Side chains at the interface of a PapB minibinder

A phenylalanine near the end of a helix set a large aromatic ring at one edge of the binding site on PapB, the major pilus subunit operon regulatory protein of Salmonella enterica. A 94-residue minibinder against this site was varied in successive trials, each compared with the parent sequence, meaning the best design up to that point. All structures and outcomes here were computed from a structural model, and though plausible, none was checked by experiment.

Target sequence: MLHESKENFPEEPQGFYQQGELIPGSVDIRHFRLLMTISSVNNEKMYKALEEVLVYGKSRKEACENNAVTQSYFSVKYRNTQMVSHAVYRIMQFMLTDK

Starting binder: NEIDWEALTPEERESVRRSLRALDRLERELREGPFGKGLPPAVRAAFFTILSAMREPEEGGPPGEYLAGNADVVEAVVDQLIELIRLAAEKAAQ

Structure prediction before any mutation:
């Protein structure tokens, strides 16, 4: 009687990886804005292309076409954004946990 | 690798100089400052990763283009990162 149905979720929830990886479509918009500030992404077209992938889950090809950016330059900025996220995660993990 | 100063307006040149001075402050703190030296190696490497991302993308336009339009942002981010370095070094010393 006390047992309730539970949804089967993956063992690790999407968007909550411990290493700070950004999962397309799962990034909260406020978190995205912080990452863009840290990564110094000021170009409006690149900003929107990254947002479409990371926040809204569009494909890289679609986001690049929608915003008139090359996939090559998008890949550079996407990788830099992922690297910054991993670095911030490492720092935060250190700050928020005991030794 | 070199900034094309002739391609920049006087205002853009000043913005680049401000940005570079701010990034130099962060680098000096990490390499030579007492707080930067007090960081665990993995944490210190993470701060260098962020600094590297702020200085130059791996491909694309010259660093001057990004820095010219963003000096206020770069200075603010550097100030926050230096404060975070201090807090992390204090935690490491506990």
């Amino acid at each position: 009687m006390l047992h309730e149905s539970k949804e089967n979720f993956p063992e690790e929830p999407q968007g909550f990886y411990q290493q700070g990886e950004l999962i397309p479509g799962s990034v909260d918009i406020r978190h995205f804005r912080l990452l863009m500030t840290i990564s110094s992404v000021n170009n409006e077209k690149m900003y929107k292309a990254l947002e479409e992938v990371l926040v809204y889950g569009k494909s890289r090809k679609e986001a690049c076409e929608n915003n008139a950016v090359t996939q090559s330059y998008f890949s550079v900025k996407y990788r830099n954004t992922q690297m910054v996220s991993h670095a911030v995660y490492r720092i935060m993990q250190f700050m928020l946990t005991d030794k | 690798n070199e900034i094309d100063w002739e391609a920049l307006t006087p205002e853009e040149r000043e913005s680049v100089r401000r940005s570079l001075r701010a990034l130099d402050r962060l680098e000096r703190e990490l390499r030579e400052g007492p707080f930067g030296k007090g960081l665990p190696p993995a944490v210190r490497a993470a701060f260098f990763t962020i600094l590297s991302a702020m200085r130059e993308p791996e491909e694309g336009g010259p660093p001057g283009e990004y820095l010219a339009g963003n000096a206020d942002v770069v200075e603010a981010v550097v100030d926050q990162l230096i404060e975070l370095i201090r807090l992390a070094a204090e935690k490491a010393a506990q």

At the start, that ring, target Phe94, was surrounded by binder Pro40, Val43, Ala88 and Lys91. The binder's third helix lay along target Met83, Ala87, Arg90 and Ile91, and a loop beyond it reached target Lys77 and Asn42.

Trial 1 combined V43T and Q94Y, and predicted affinity fell. Binder Val43, in the third helix, had rested against target Phe94, whereas threonine only grazed that ring and Ile91. At the binder's tip, Gln94 had made a backbone hydrogen bond to target Lys99, which the tyrosine did not keep. Threonine resembles valine in shape but brings a hydroxyl that may suit this greasy spot poorly, although either substitution could have caused the loss.

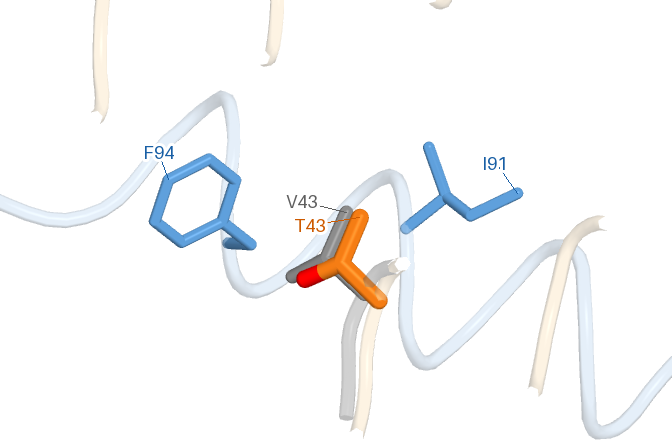
V43T beside target Ile91 and Phe94, with the old side chain in gray, the new one in orange and target residues in blue. These views use one predicted model apiece and draw its polar contacts as dashes; the text follows the consensus of the predictions, so the two can differ.

Trial 2, A42Q with K91Y, was strongly disfavored by the calculation. Binder position 42 only brushed target Arg90, before and after. In the fourth helix, Tyr91 kept the lysine's contacts with target Phe94 and Met95 and its hydrogen bond to the Thr97 backbone, and also reached Lys99, while binder Ala92 met Phe94. These contacts did not explain the result, a reminder that a busier interface need not be a better one.

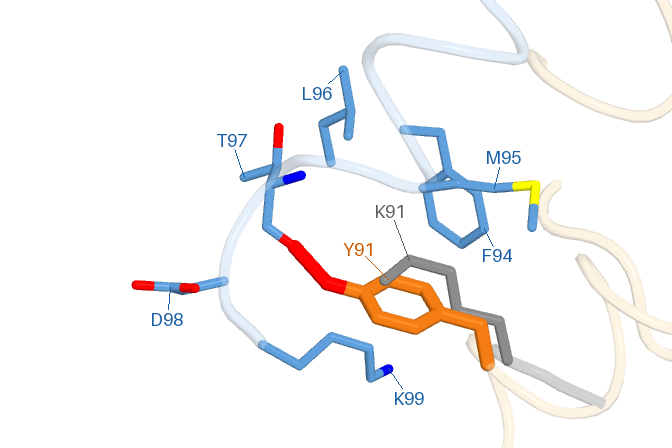
K91Y with the target stretch from Phe94 to Lys99.

In trial 3, F47M was predicted to destabilize the complex. Both side chains reached from the binder's third helix to target Ile91, and binder Leu84 gained contact with target Met95. Methionine is hydrophobic too, but its flexible chain may have filled the space less well than a rigid ring.

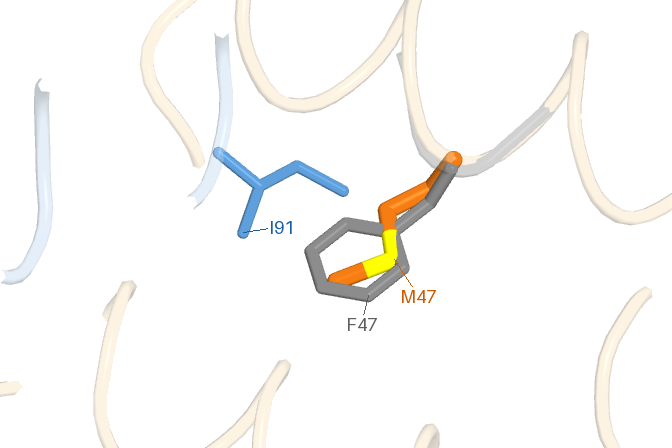
F47M beside target Ile91.

P40I, in trial 4, left the design far less likely to bind, by the model. Binder Pro40 had leaned on target Phe94 from the loop before the third helix. The variant could not be placed reliably on the target, so there were no new contacts from which to read a cause.

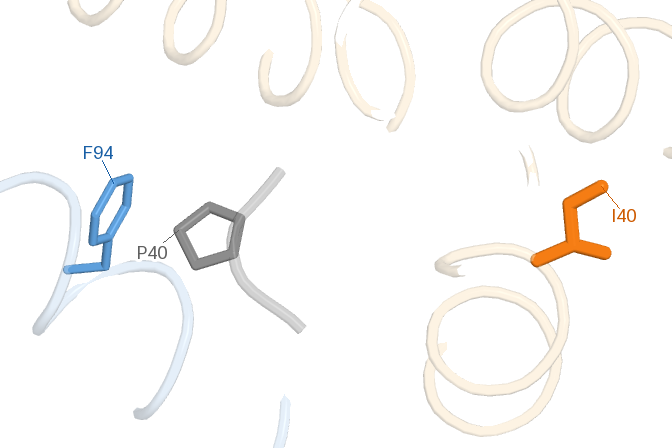
P40I near target Phe94, with the variant laid onto the earlier design's pose.

Trial 5 introduced A88W, and predicted affinity fell sharply. Binder Ala88, in the fourth helix, had set its methyl group against target Phe94, and with tryptophan the model found no trustworthy arrangement of the complex. Where an alanine already touches the target there is often little spare room, so crowding was a reasonable inference.

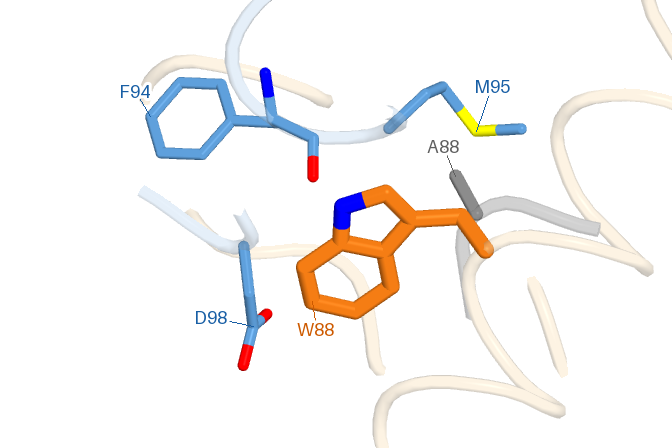
A88W with target Phe94, Met95 and Asp98.

Trial 6 paired F47I with V73T and was disfavored by the calculation. Binder Ile47 still met target Ile91, and binder Leu84 again picked up target Met95. Position 73, in the binder's fourth helix, stayed at the fringe of target Thr37. The result agreed with trial 3 in suggesting a preference for the ring at position 47, though V73T may have contributed.

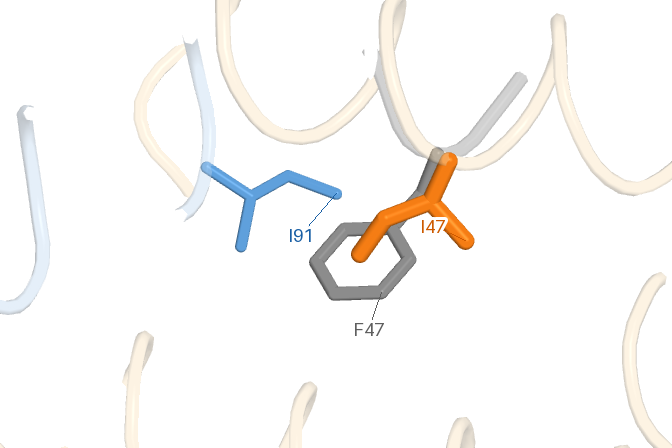
F47I beside target Ile91.

In trial 7, P40I and T49L together were predicted to destabilize the complex severely. Binder Thr49, in the third helix, had lain against target Met83 and Ala87, but the variant's placement was too uncertain to assign contacts. Since P40I alone had already caused a large loss, little could be learned about the leucine.

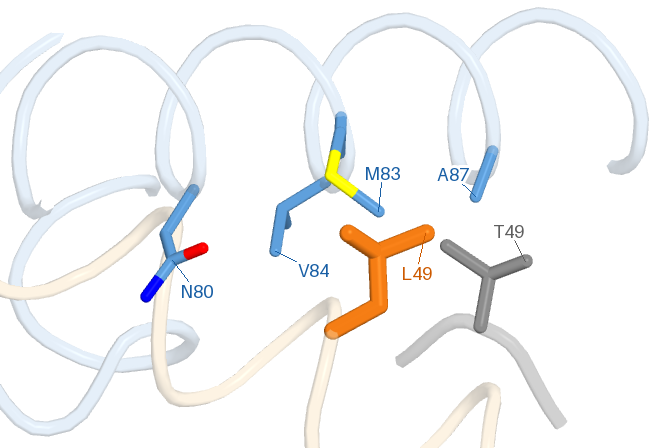
T49L near target Asn80, Met83, Val84 and Ala87, with the variant laid onto the earlier design's pose.

Trial 8 tested P40Y, and the design was much less likely to bind, by the model. Tyrosine could in principle stack against target Phe94, where the proline had rested, but no dependable complex emerged. This parent sequence had accepted neither replacement for binder Pro40, for reasons the contacts left open.

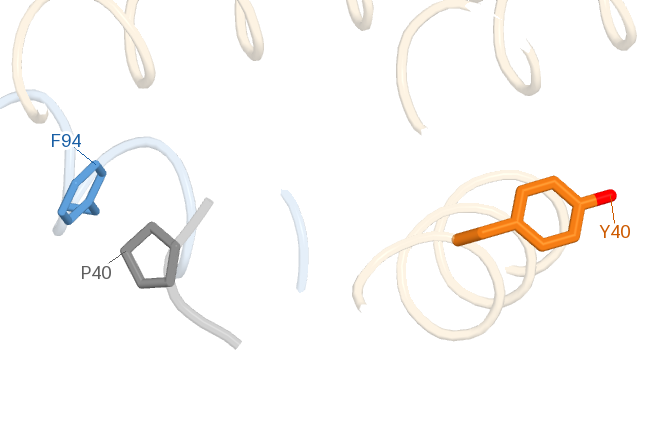
P40Y near target Phe94, with the variant laid onto the earlier design's pose.

With G69P in trial 9, predicted affinity rose. Glycine and proline alike only skimmed target Asn42 from the loop after the binder's third helix, so direct contact offered no explanation. Glycine allows many backbone conformations and proline few, and a stiffer loop may have been better prepared for binding. G69P entered the parent sequence.

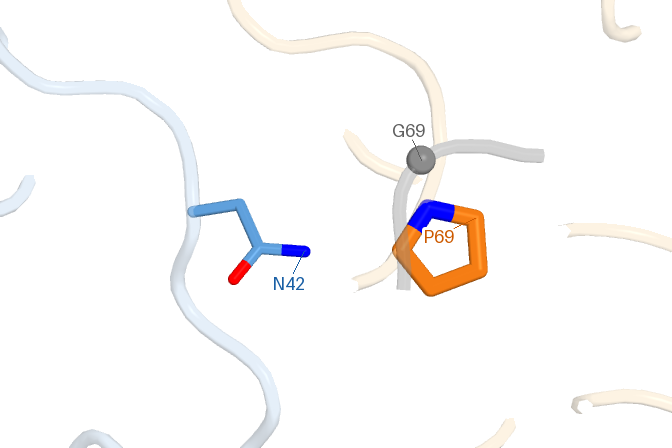
G69P beside target Asn42.

Trial 10, E58V, was favored by the calculation. Binder Glu58, at the end of the third helix, had formed a salt bridge with target Arg79 in the starting design. In the current parent sequence it lay instead against target Val41, Asn42 and Asn43, hydrogen bonding to the asparagines' backbone. Valine made no consistent contact with the target, but its neighbors shifted. Binder Glu56 formed a salt bridge with target Lys77, and binder Pro62 settled against target Tyr73, while binder Glu59 lost its packing and backbone hydrogen bond there. The benefit may have come from this rearrangement, or from no longer having to strip water from a charged group. E58V was carried forward.

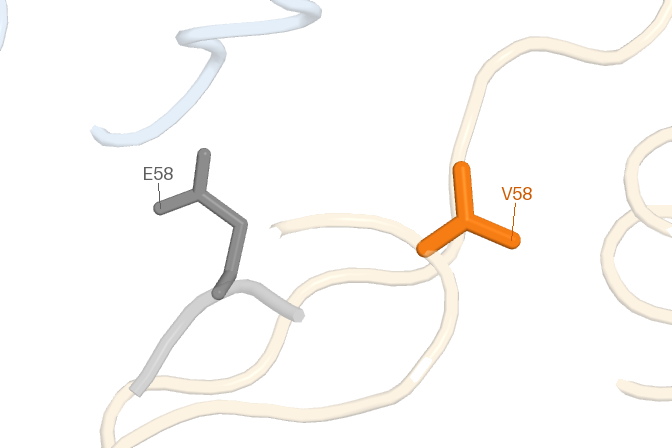
E58V, with the old binder laid onto the new pose and no target residue close enough to be drawn.

Trial 11 made A53V and P57A in the third helix, and the pair was predicted to stabilize the complex. Binder Ala53 had scarcely reached target Ser39, Asn80 and Val84, and the larger valine fitted against them, probably filling a gap. Binder Ala57 nestled against target Ser40, which the proline had only grazed. In the following loop, binder Glu65 and Ala68 gained backbone hydrogen bonds to target Asn43 and Asn42, respectively, and Glu65 also met target Tyr73. In exchange, binder Met54 left target Ile38, and the salt bridge from binder Glu56 disappeared. Both substitutions joined the parent sequence, and neither could be credited alone.

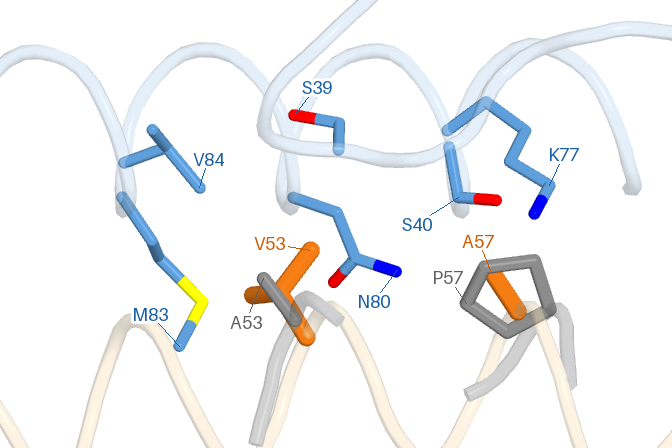
A53V and P57A with target Ser39, Ser40, Lys77, Asn80, Met83 and Val84.

In trial 12, E56Q left predicted affinity about the same. Glutamine kept the hydrogen bond that binder Glu56 made to target Asn80, suggesting that this contact did not need a negative charge. The parent sequence retained glutamate.

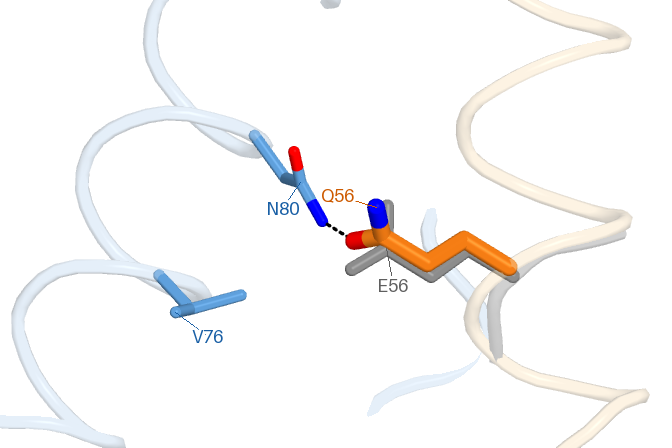
E56Q beside target Val76 and Asn80.

L84V, in trial 13, was neither favored nor disfavored by the calculation and was not kept. Binder Leu84 had pressed against target Ile91 from the fourth helix, and the shorter valine hardly reached it. That contact apparently contributed little.

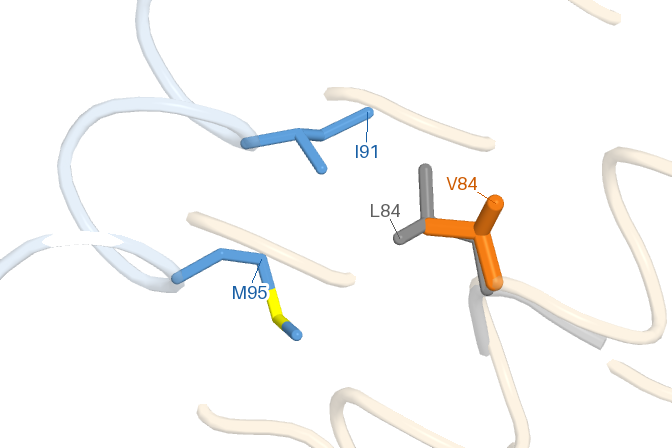
L84V with target Ile91 and Met95.

Trial 14 combined T49F and P69S, making the design less likely to bind, by the model. Binder Phe49 kept the threonine's contact with target Met83 but lost Ala87. Binder Ser69 remained marginal to target Asn42, and the backbone hydrogen bonds from binder Glu65 and Ala68 vanished. An oversized ring, a loosened loop or both could have been responsible.

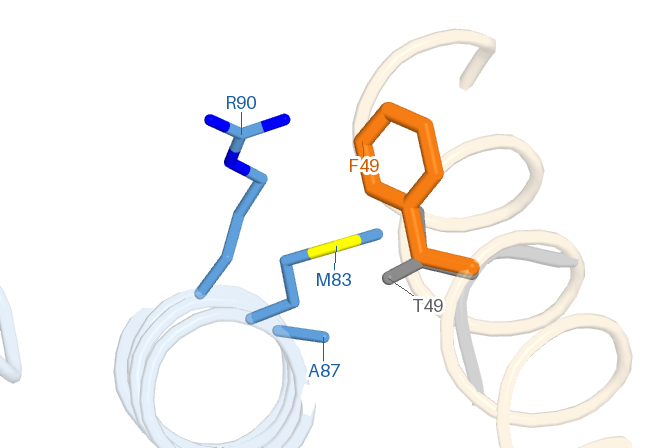
T49F with target Met83, Ala87 and Arg90.

Trial 15 repeated P40Y, and predicted affinity was essentially unchanged. Binder Tyr40 lay against target Phe94 as the proline had, in contrast to the large loss in trial 8. The substitutions adopted since then may have anchored the binder well enough to tolerate it, so a verdict on one background need not carry to another. Pro40 stayed.

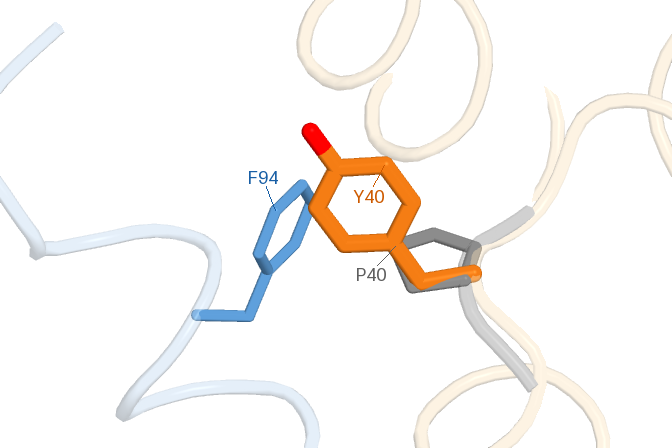
P40Y beside target Phe94.

In trial 16, E56N was predicted neither to stabilize nor to destabilize the complex, and it was not adopted. The shorter asparagine lost the hydrogen bond to target Asn80 and remained only in glancing contact. Together with trial 12, this suggested that both the charge and the bond at binder position 56 were dispensable.

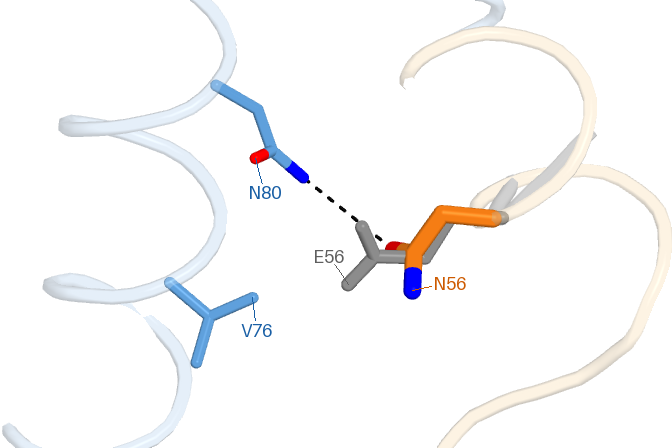
E56N beside target Val76 and Asn80.

The best design overall was the one from trial 11, carrying A53V, P57A, E58V and G69P. By the model it was far more likely to bind than the start, and its interface was predicted with confidence.

Final binder: NEIDWEALTPEERESVRRSLRALDRLERELREGPFGKGLPPAVRAAFFTILSVMREAVEGGPPGEYLAPNADVVEAVVDQLIELIRLAAEKAAQ

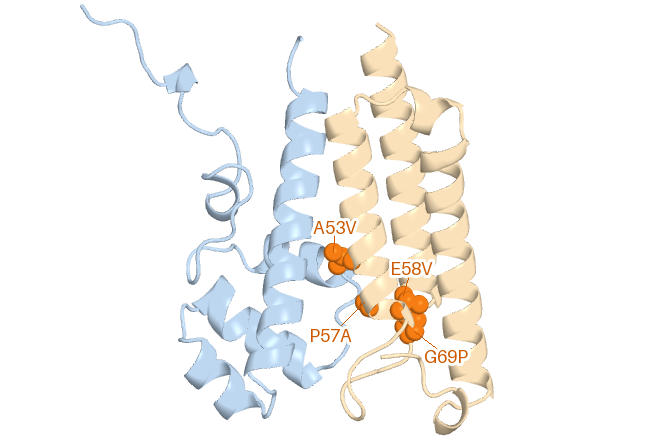
The whole final complex, with the target in pale blue, the binder in pale orange and the side chains that differ from the start as orange spheres.

The predictions favored a closely fitted, largely hydrophobic face along the target helix from Met83 to Met95. Binder Pro40, Val43, Ala88 and Lys91 enclosed target Phe94, binder Phe47 set a ring against target Ile91, and binder Ala46, Thr49 and Ile50 covered target Ala87. Toward target Ser39 to Asn43, the calculation preferred binder Val53 together with Ala57, valine over glutamate at position 58, and proline at 69, in a loop whose backbone hydrogen bonded to the target's asparagines. Binder positions 56 and 84 tolerated conservative substitutions, while position 40 accepted tyrosine only in the improved background. The predictions argued against great bulk at binder position 88 and against giving up the ring at 47. Less certainly, because each was tested in a pair, they also disfavored a polar side chain at 43 and aromatic ones at 49 and 91.